# Substitutions in a nanobody directed against an oomycete dynein light chain

The target was a dynein light chain from Oomycota: MPTDTCYDFPLLKDEVNVIVQDAVRSVLEGNVYENTKANDWVNMVTNACIEDLKRLCPNFKYIVTCFIRQRKGAGVEIGSGTYWDERSDGSCTVQWENATIATVLYVYGLAI

The starting nanobody, numbered sequentially along its chain, was: EVQLVESGGGLVQAGGSLRLSCVASGITIERNQLAWYRQPPGNERDWVATILRSYTSYADSVKGRFTVSRDNAKNTLYLQMNSLEPEDTATYYCWDNRRKIWGQGTLVTVSS

Binding was never measured, and all structures and outcomes described here were computed by a predictive model.

## 1. S54Y

S54, in the nanobody's CDR2, formed side-chain and backbone hydrogen bonds with target E51. Replacing it with tyrosine made predicted affinity fall sharply. The variant could not be placed reliably on the target, possibly because there was no room for an aromatic ring.

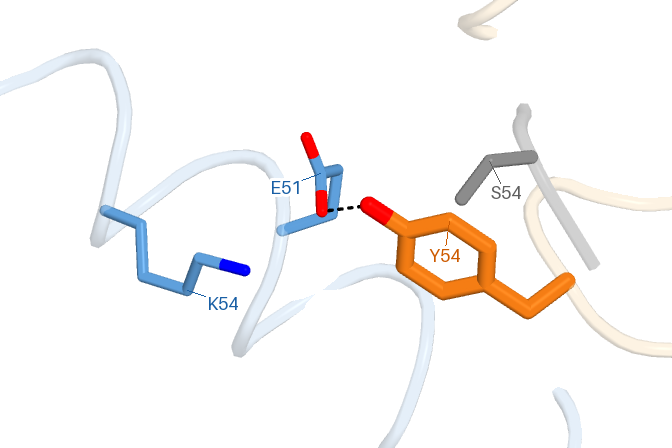
S54Y beside target E51 and K54, with the old side chain in gray, the new one in orange and target residues in blue. Dashes in these pictures mark polar contacts in a single prediction; the text goes by what most predictions agree on, which may be fewer bonds.

## 2. Q33L

Q33 in CDR1 lay against target M44 and hydrogen-bonded to the backbone of target V27. Q33L was predicted to strengthen binding and entered the parent sequence, the best design so far. Leucine contacted both V27 and M44, suggesting that this nonpolar patch suited a hydrocarbon better than an amide. Binder R31 and N97 also gained hydrogen bonds to target S26, while binder R98 moved its salt bridge from target E29 to D22.

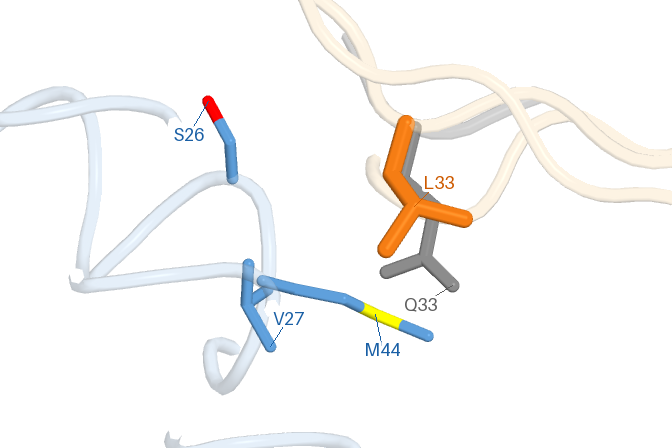
Q33L with target S26, V27 and M44.

## 3. R53H

R53 in CDR2 formed salt bridges with target D22 and D52 and rested against A48 and E51. Histidine here was expected to hurt considerably. It retained contact with A48 and E51 and hydrogen-bonded to D52, but made neither salt bridge. Shorter and mostly uncharged, it was probably a poor match for this acidic surface.

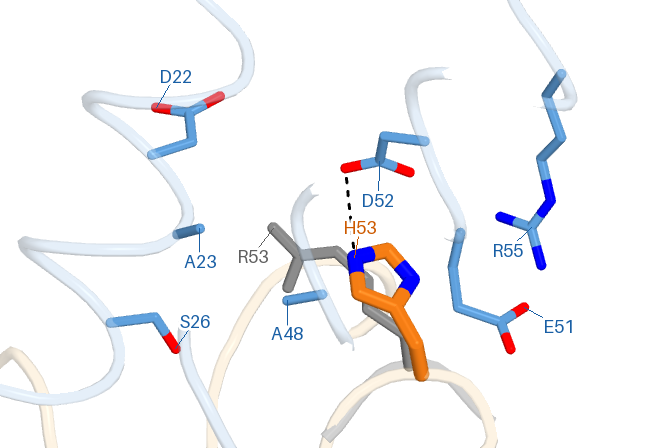
R53H with target D22, A48, E51 and D52.

## 4. L33I

The newly adopted L33, which touched target V27 and M44, was exchanged for isoleucine. Predicted affinity fell steeply, and no dependable binding arrangement emerged. Since the two residues are isomers, shape was the likely cause: isoleucine branches next to the backbone and may not fit where leucine did.

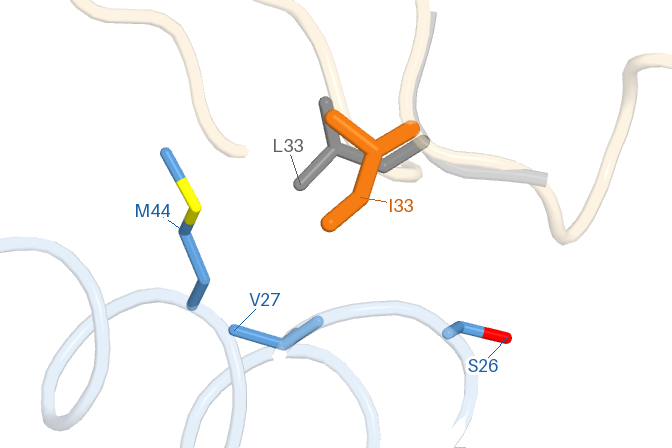
L33I near target S26, V27 and M44.

## 5. R98G

R98G removed a CDR3 side chain that formed a salt bridge with target D22 and a hydrogen bond with S26. The substitution was predicted to weaken binding. Glycine made no persistent contact, and binder L33 and N97 lost interactions with target M44 and V27, respectively. Both the missing charge and a more flexible loop may have contributed.

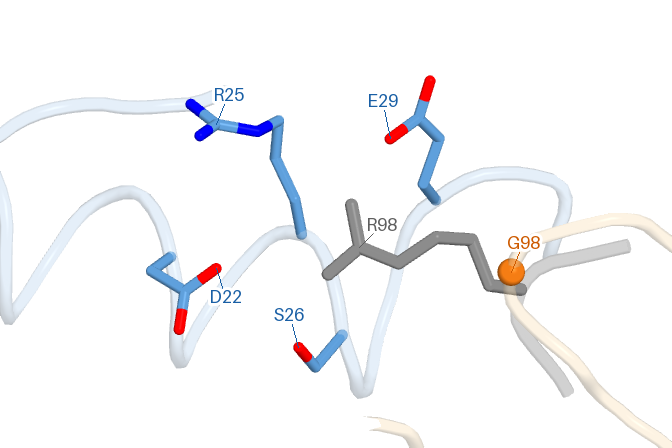
R98G with target D22, R25, S26 and E29.

## 6. R31G and P50 in place of T50

This variant combined R31G in CDR1 with T50P in CDR2. R31 had paired with target D22 and D52 and bonded through its backbone to S26, while T50 touched target M44. Predicted affinity rose, and both substitutions joined the parent sequence.

G31 had no lasting contact, P50 stayed against M44, and binder R53 and R98 lost their salt bridges to D22. The framework, however, became engaged: Y37 hydrogen-bonded to target K37, and W47 lay against K37 and bonded to target D40. These gains may have outweighed the lost charge pairs, although neither substitution could be credited alone.

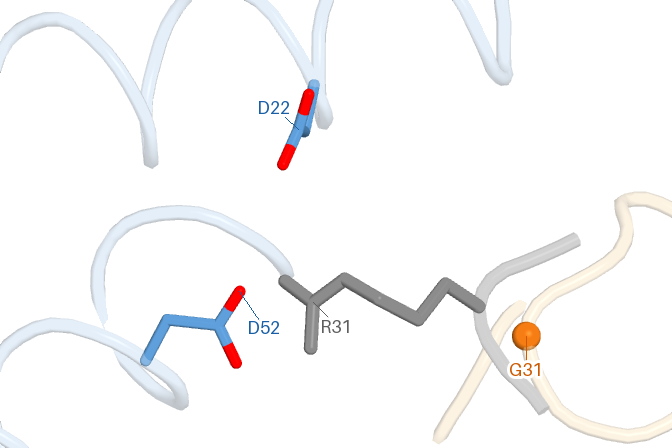
R31G with target D22 and D52.

## 7. S54T

S54, now hydrogen-bonded to target N47 and E51, was changed to threonine. This was expected to hurt binding. Threonine preserved those bonds and added close contact with E51, so the contacts did not explain the loss. Its branched side chain may have strained the loop.

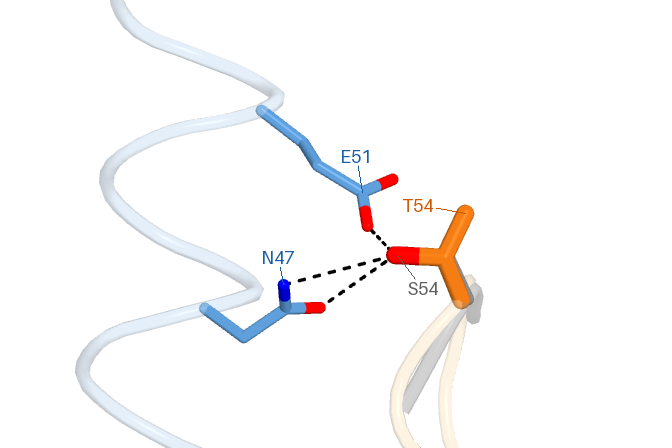
S54T beside target N47 and E51.

## 8. L52I and S57H

Two CDR2 residues were replaced together: L52, which touched target M44, and S57, which hydrogen-bonded to target D40. The pair was predicted to weaken binding greatly. I52 contacted target A48 instead of M44, and H57 pressed against D40 while keeping the bond. Framework Y37 and W47 lost their hydrogen bonds to target K37 and D40, suggesting a displacement that either substitution could have caused.

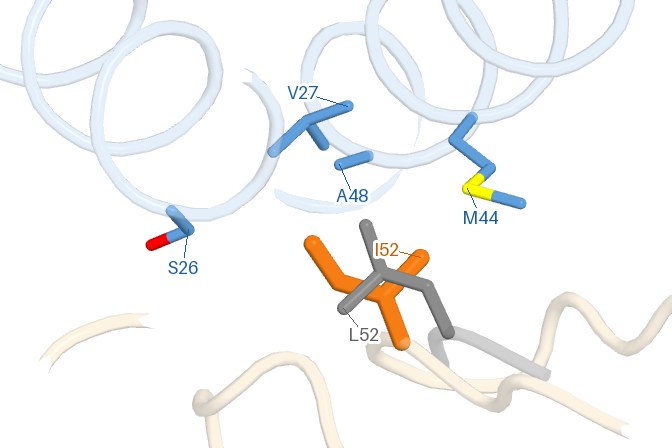
L52I with target S26, V27, M44 and A48.

## 9. N97L

N97 in CDR3 hydrogen-bonded to target N31 and to the backbone of target S26 and V27. With leucine in its place, predicted affinity fell markedly and the nanobody's position became uncertain. Leucine resembles asparagine in size but has no polar side-chain group, so the amide had probably served as an anchor.

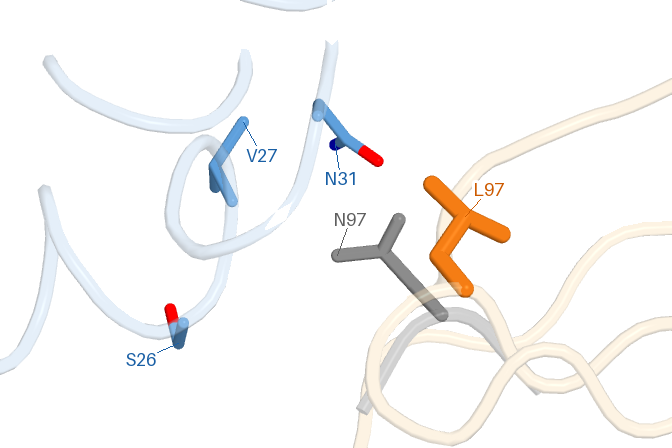
N97L laid onto the parent sequence's pose, with target S26, V27 and N31.

## 10. S54P

Proline was introduced at S54, which bonded to target N47 and E51, reaching the latter through its backbone as well. A large fall in predicted affinity followed, and no reliable complex was obtained. Proline lacks a backbone amide hydrogen and restricts the chain's geometry, which may have distorted CDR2.

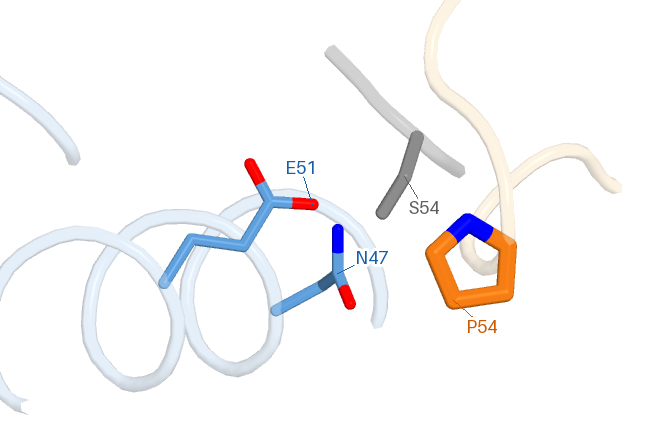
S54P superimposed on the parent sequence's pose, with target N47 and E51.

## 11. L52F

L52, whose target partner was M44, was enlarged to phenylalanine. The substitution was expected to help and was carried into the parent sequence. The ring reached across target S26, V27, M44 and A48. Fuller coverage of this largely nonpolar patch apparently compensated for the loss of binder S54's backbone bond to target E51 and of binder Y55's contact with target N47.

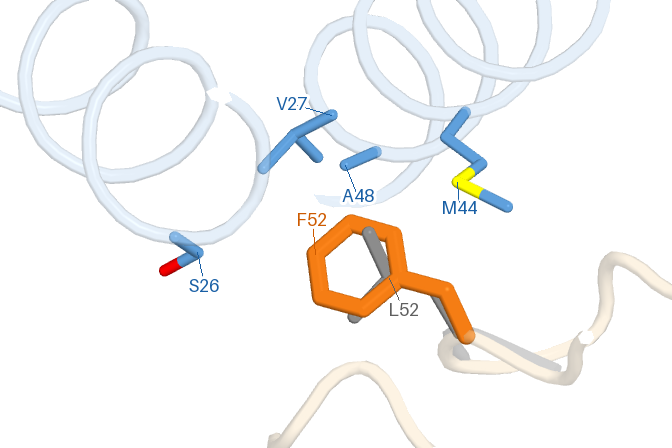
L52F with target S26, V27, M44 and A48.

## 12. R53Y and S54K

These substitutions altered adjacent CDR2 residues. R53 had touched target A48 and formed salt bridges with E51 and D52, albeit near the positive target R55; S54 had bonded to target N47 and E51. Together they were predicted to weaken binding severely. Y53 kept contact with A48 and E51 but offered D52 only a hydrogen bond, while binder K54 merely lay against E51. Lost charge pairing at 53 and added bulk at 54 were both plausible causes.

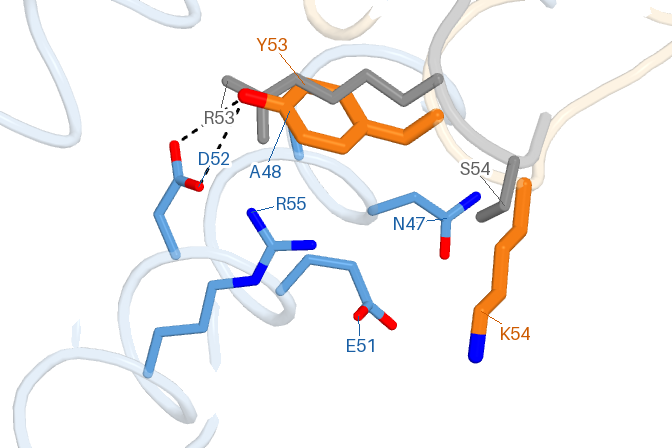
R53Y and S54K with target N47, A48, E51, D52 and R55.

## 13. Y55I

Y55 in CDR2 lay across target D40, N43 and M44 and hydrogen-bonded to the first two. Predicted affinity fell when it became isoleucine. The new side chain contacted target M44, N47 and A48, while binder R53 lost its salt bridge to target E51 and binder S54 its bond to N47. An aliphatic residue probably could not replace tyrosine's combination of a broad ring and a polar tip.

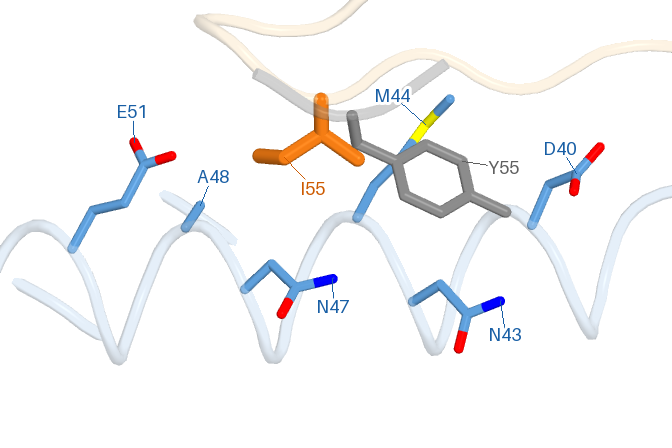
Y55I with target D40, N43, M44, N47 and A48.

## 14. S57V

S57V removed the hydroxyl from a residue that hydrogen-bonded to target D40. It was expected to hurt substantially. Valine only grazed target D40 and M44, and the hydrogen bonds from framework Y37 and W47 disappeared, as did the salt bridge from binder R53 to target E51. Because the variant containing S57H had lost the same framework bonds, a small polar residue here seemed to help seat the framework.

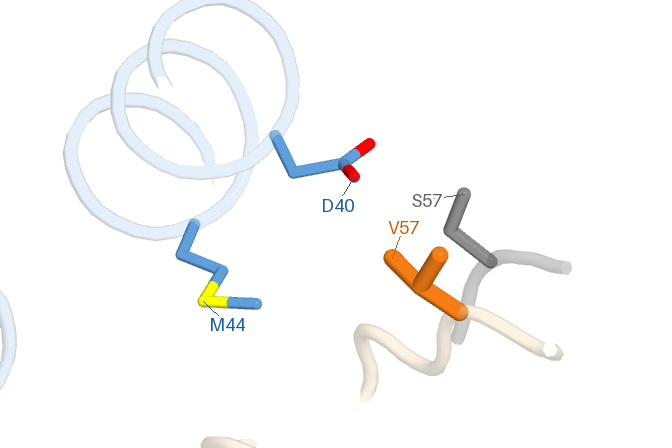
S57V beside target D40 and M44.

## 15. S54N

Asparagine replaced S54, still hydrogen-bonded to target N47 and E51. Predicted affinity was essentially unchanged, and the parent sequence kept serine. N54 made only marginal contact with E51. As threonine had kept the bonds and fared worse, this position appeared to depend more on shape and backbone compatibility than on hydrogen bonding.

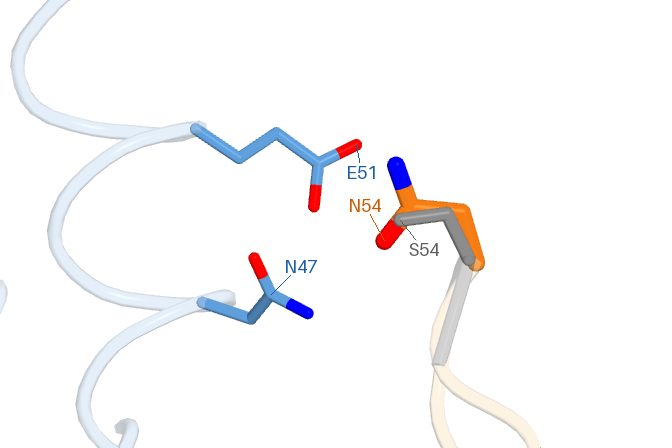
S54N near target N47 and E51.

## 16. R53V

R53, which contacted target A48 and paired with E51 and D52, was shortened to valine. The change was predicted to weaken binding. Valine scarcely reached target N47, A48 and E51, and binder S54 lost its bond to E51. As with histidine, the result suggested that these carboxylates favored a long, positively charged partner.

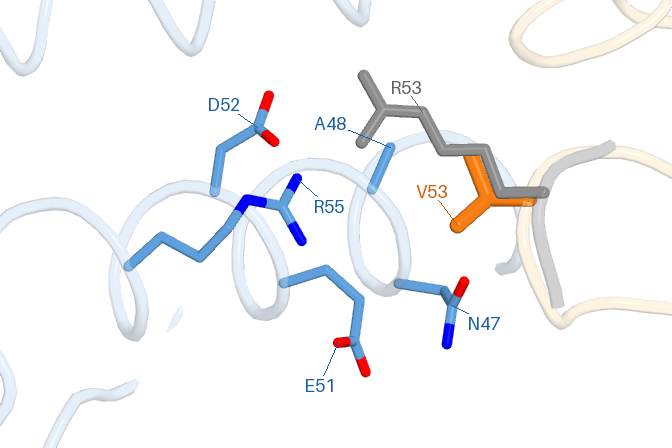
R53V with target N47, A48, E51, D52 and R55.

## 17. P50T and F52L

This variant restored two starting residues, replacing P50, which touched target M44, and F52, which spanned target S26, V27, M44 and A48. Predicted affinity fell far below that of the parent sequence. T50 still met M44, but L52 covered only M44 and A48, and the framework lost its contacts with target K37 and its bond to D40. Those interactions had existed when L52 accompanied P50, suggesting that proline supported them, though the loss in predicted affinity could not be apportioned.

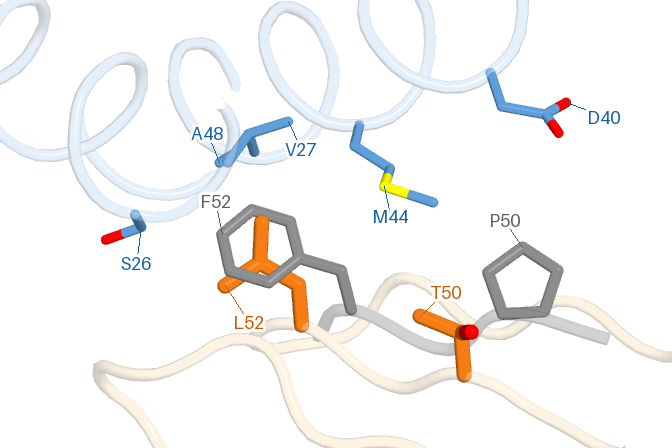
P50T and F52L with target S26, V27, D40, M44 and A48.

## 18. Y55L

Leucine was substituted for Y55, which bonded to target D40 and N43 and rested on M44. This was expected to hurt. L55 contacted target N43, M44 and N47 but formed no hydrogen bonds and no longer reached D40. Like isoleucine, it indicated that nonpolar contact alone was probably insufficient here.

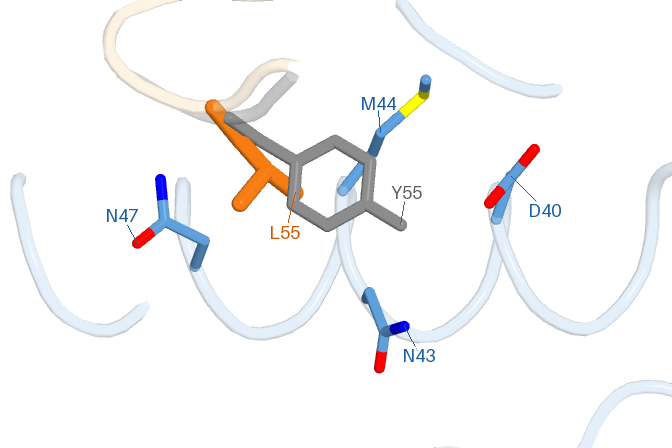
Y55L with target D40, N43, M44 and N47.

## The final design and the target's preferences

The best design carried R31G, Q33L, T50P and L52F: EVQLVESGGGLVQAGGSLRLSCVASGITIEGNLLAWYRQPPGNERDWVAPIFRSYTSYADSVKGRFTVSRDNAKNTLYLQMNSLEPEDTATYYCWDNRRKIWGQGTLVTVSS

Its interface was modelled with confidence, and its predicted affinity was far above that of the starting nanobody.

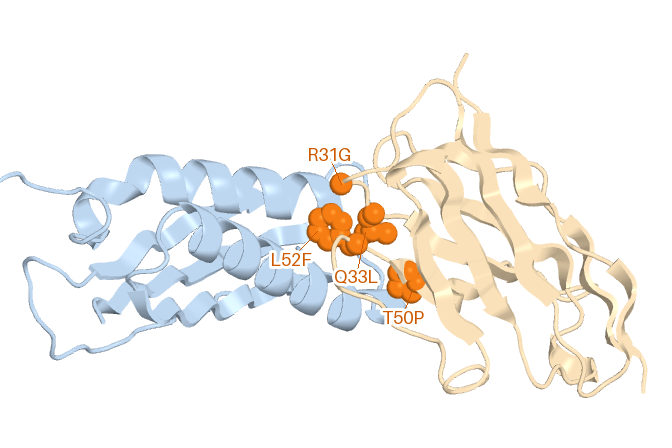
The final complex, with the target in pale blue, the binder in pale orange and side chains that differ from the start as orange spheres.

The predictions favored a hydrophobic center over target V27, M44 and A48, supplied by leucine at binder position 33 and phenylalanine at 52. Proline at 50, adopted together with glycine at 31, accompanied the engagement of framework Y37 and W47 with target K37 and D40. Around this center, they favored specific polar partners: arginine at 53 for target E51 and D52, tyrosine at 55 for D40 and N43, serine at 57 for D40, and asparagine at 97 for N31 and the nearby backbone. Arginine was preferred to glycine at 98, and position 54 accepted serine or asparagine.

The predictions argued against β-branched residues at 33, 54 and 57, tyrosine or proline at 54, loss of the positive charge at 53, and aliphatic replacements for the hydrogen-bonding side chains at 55 and 97.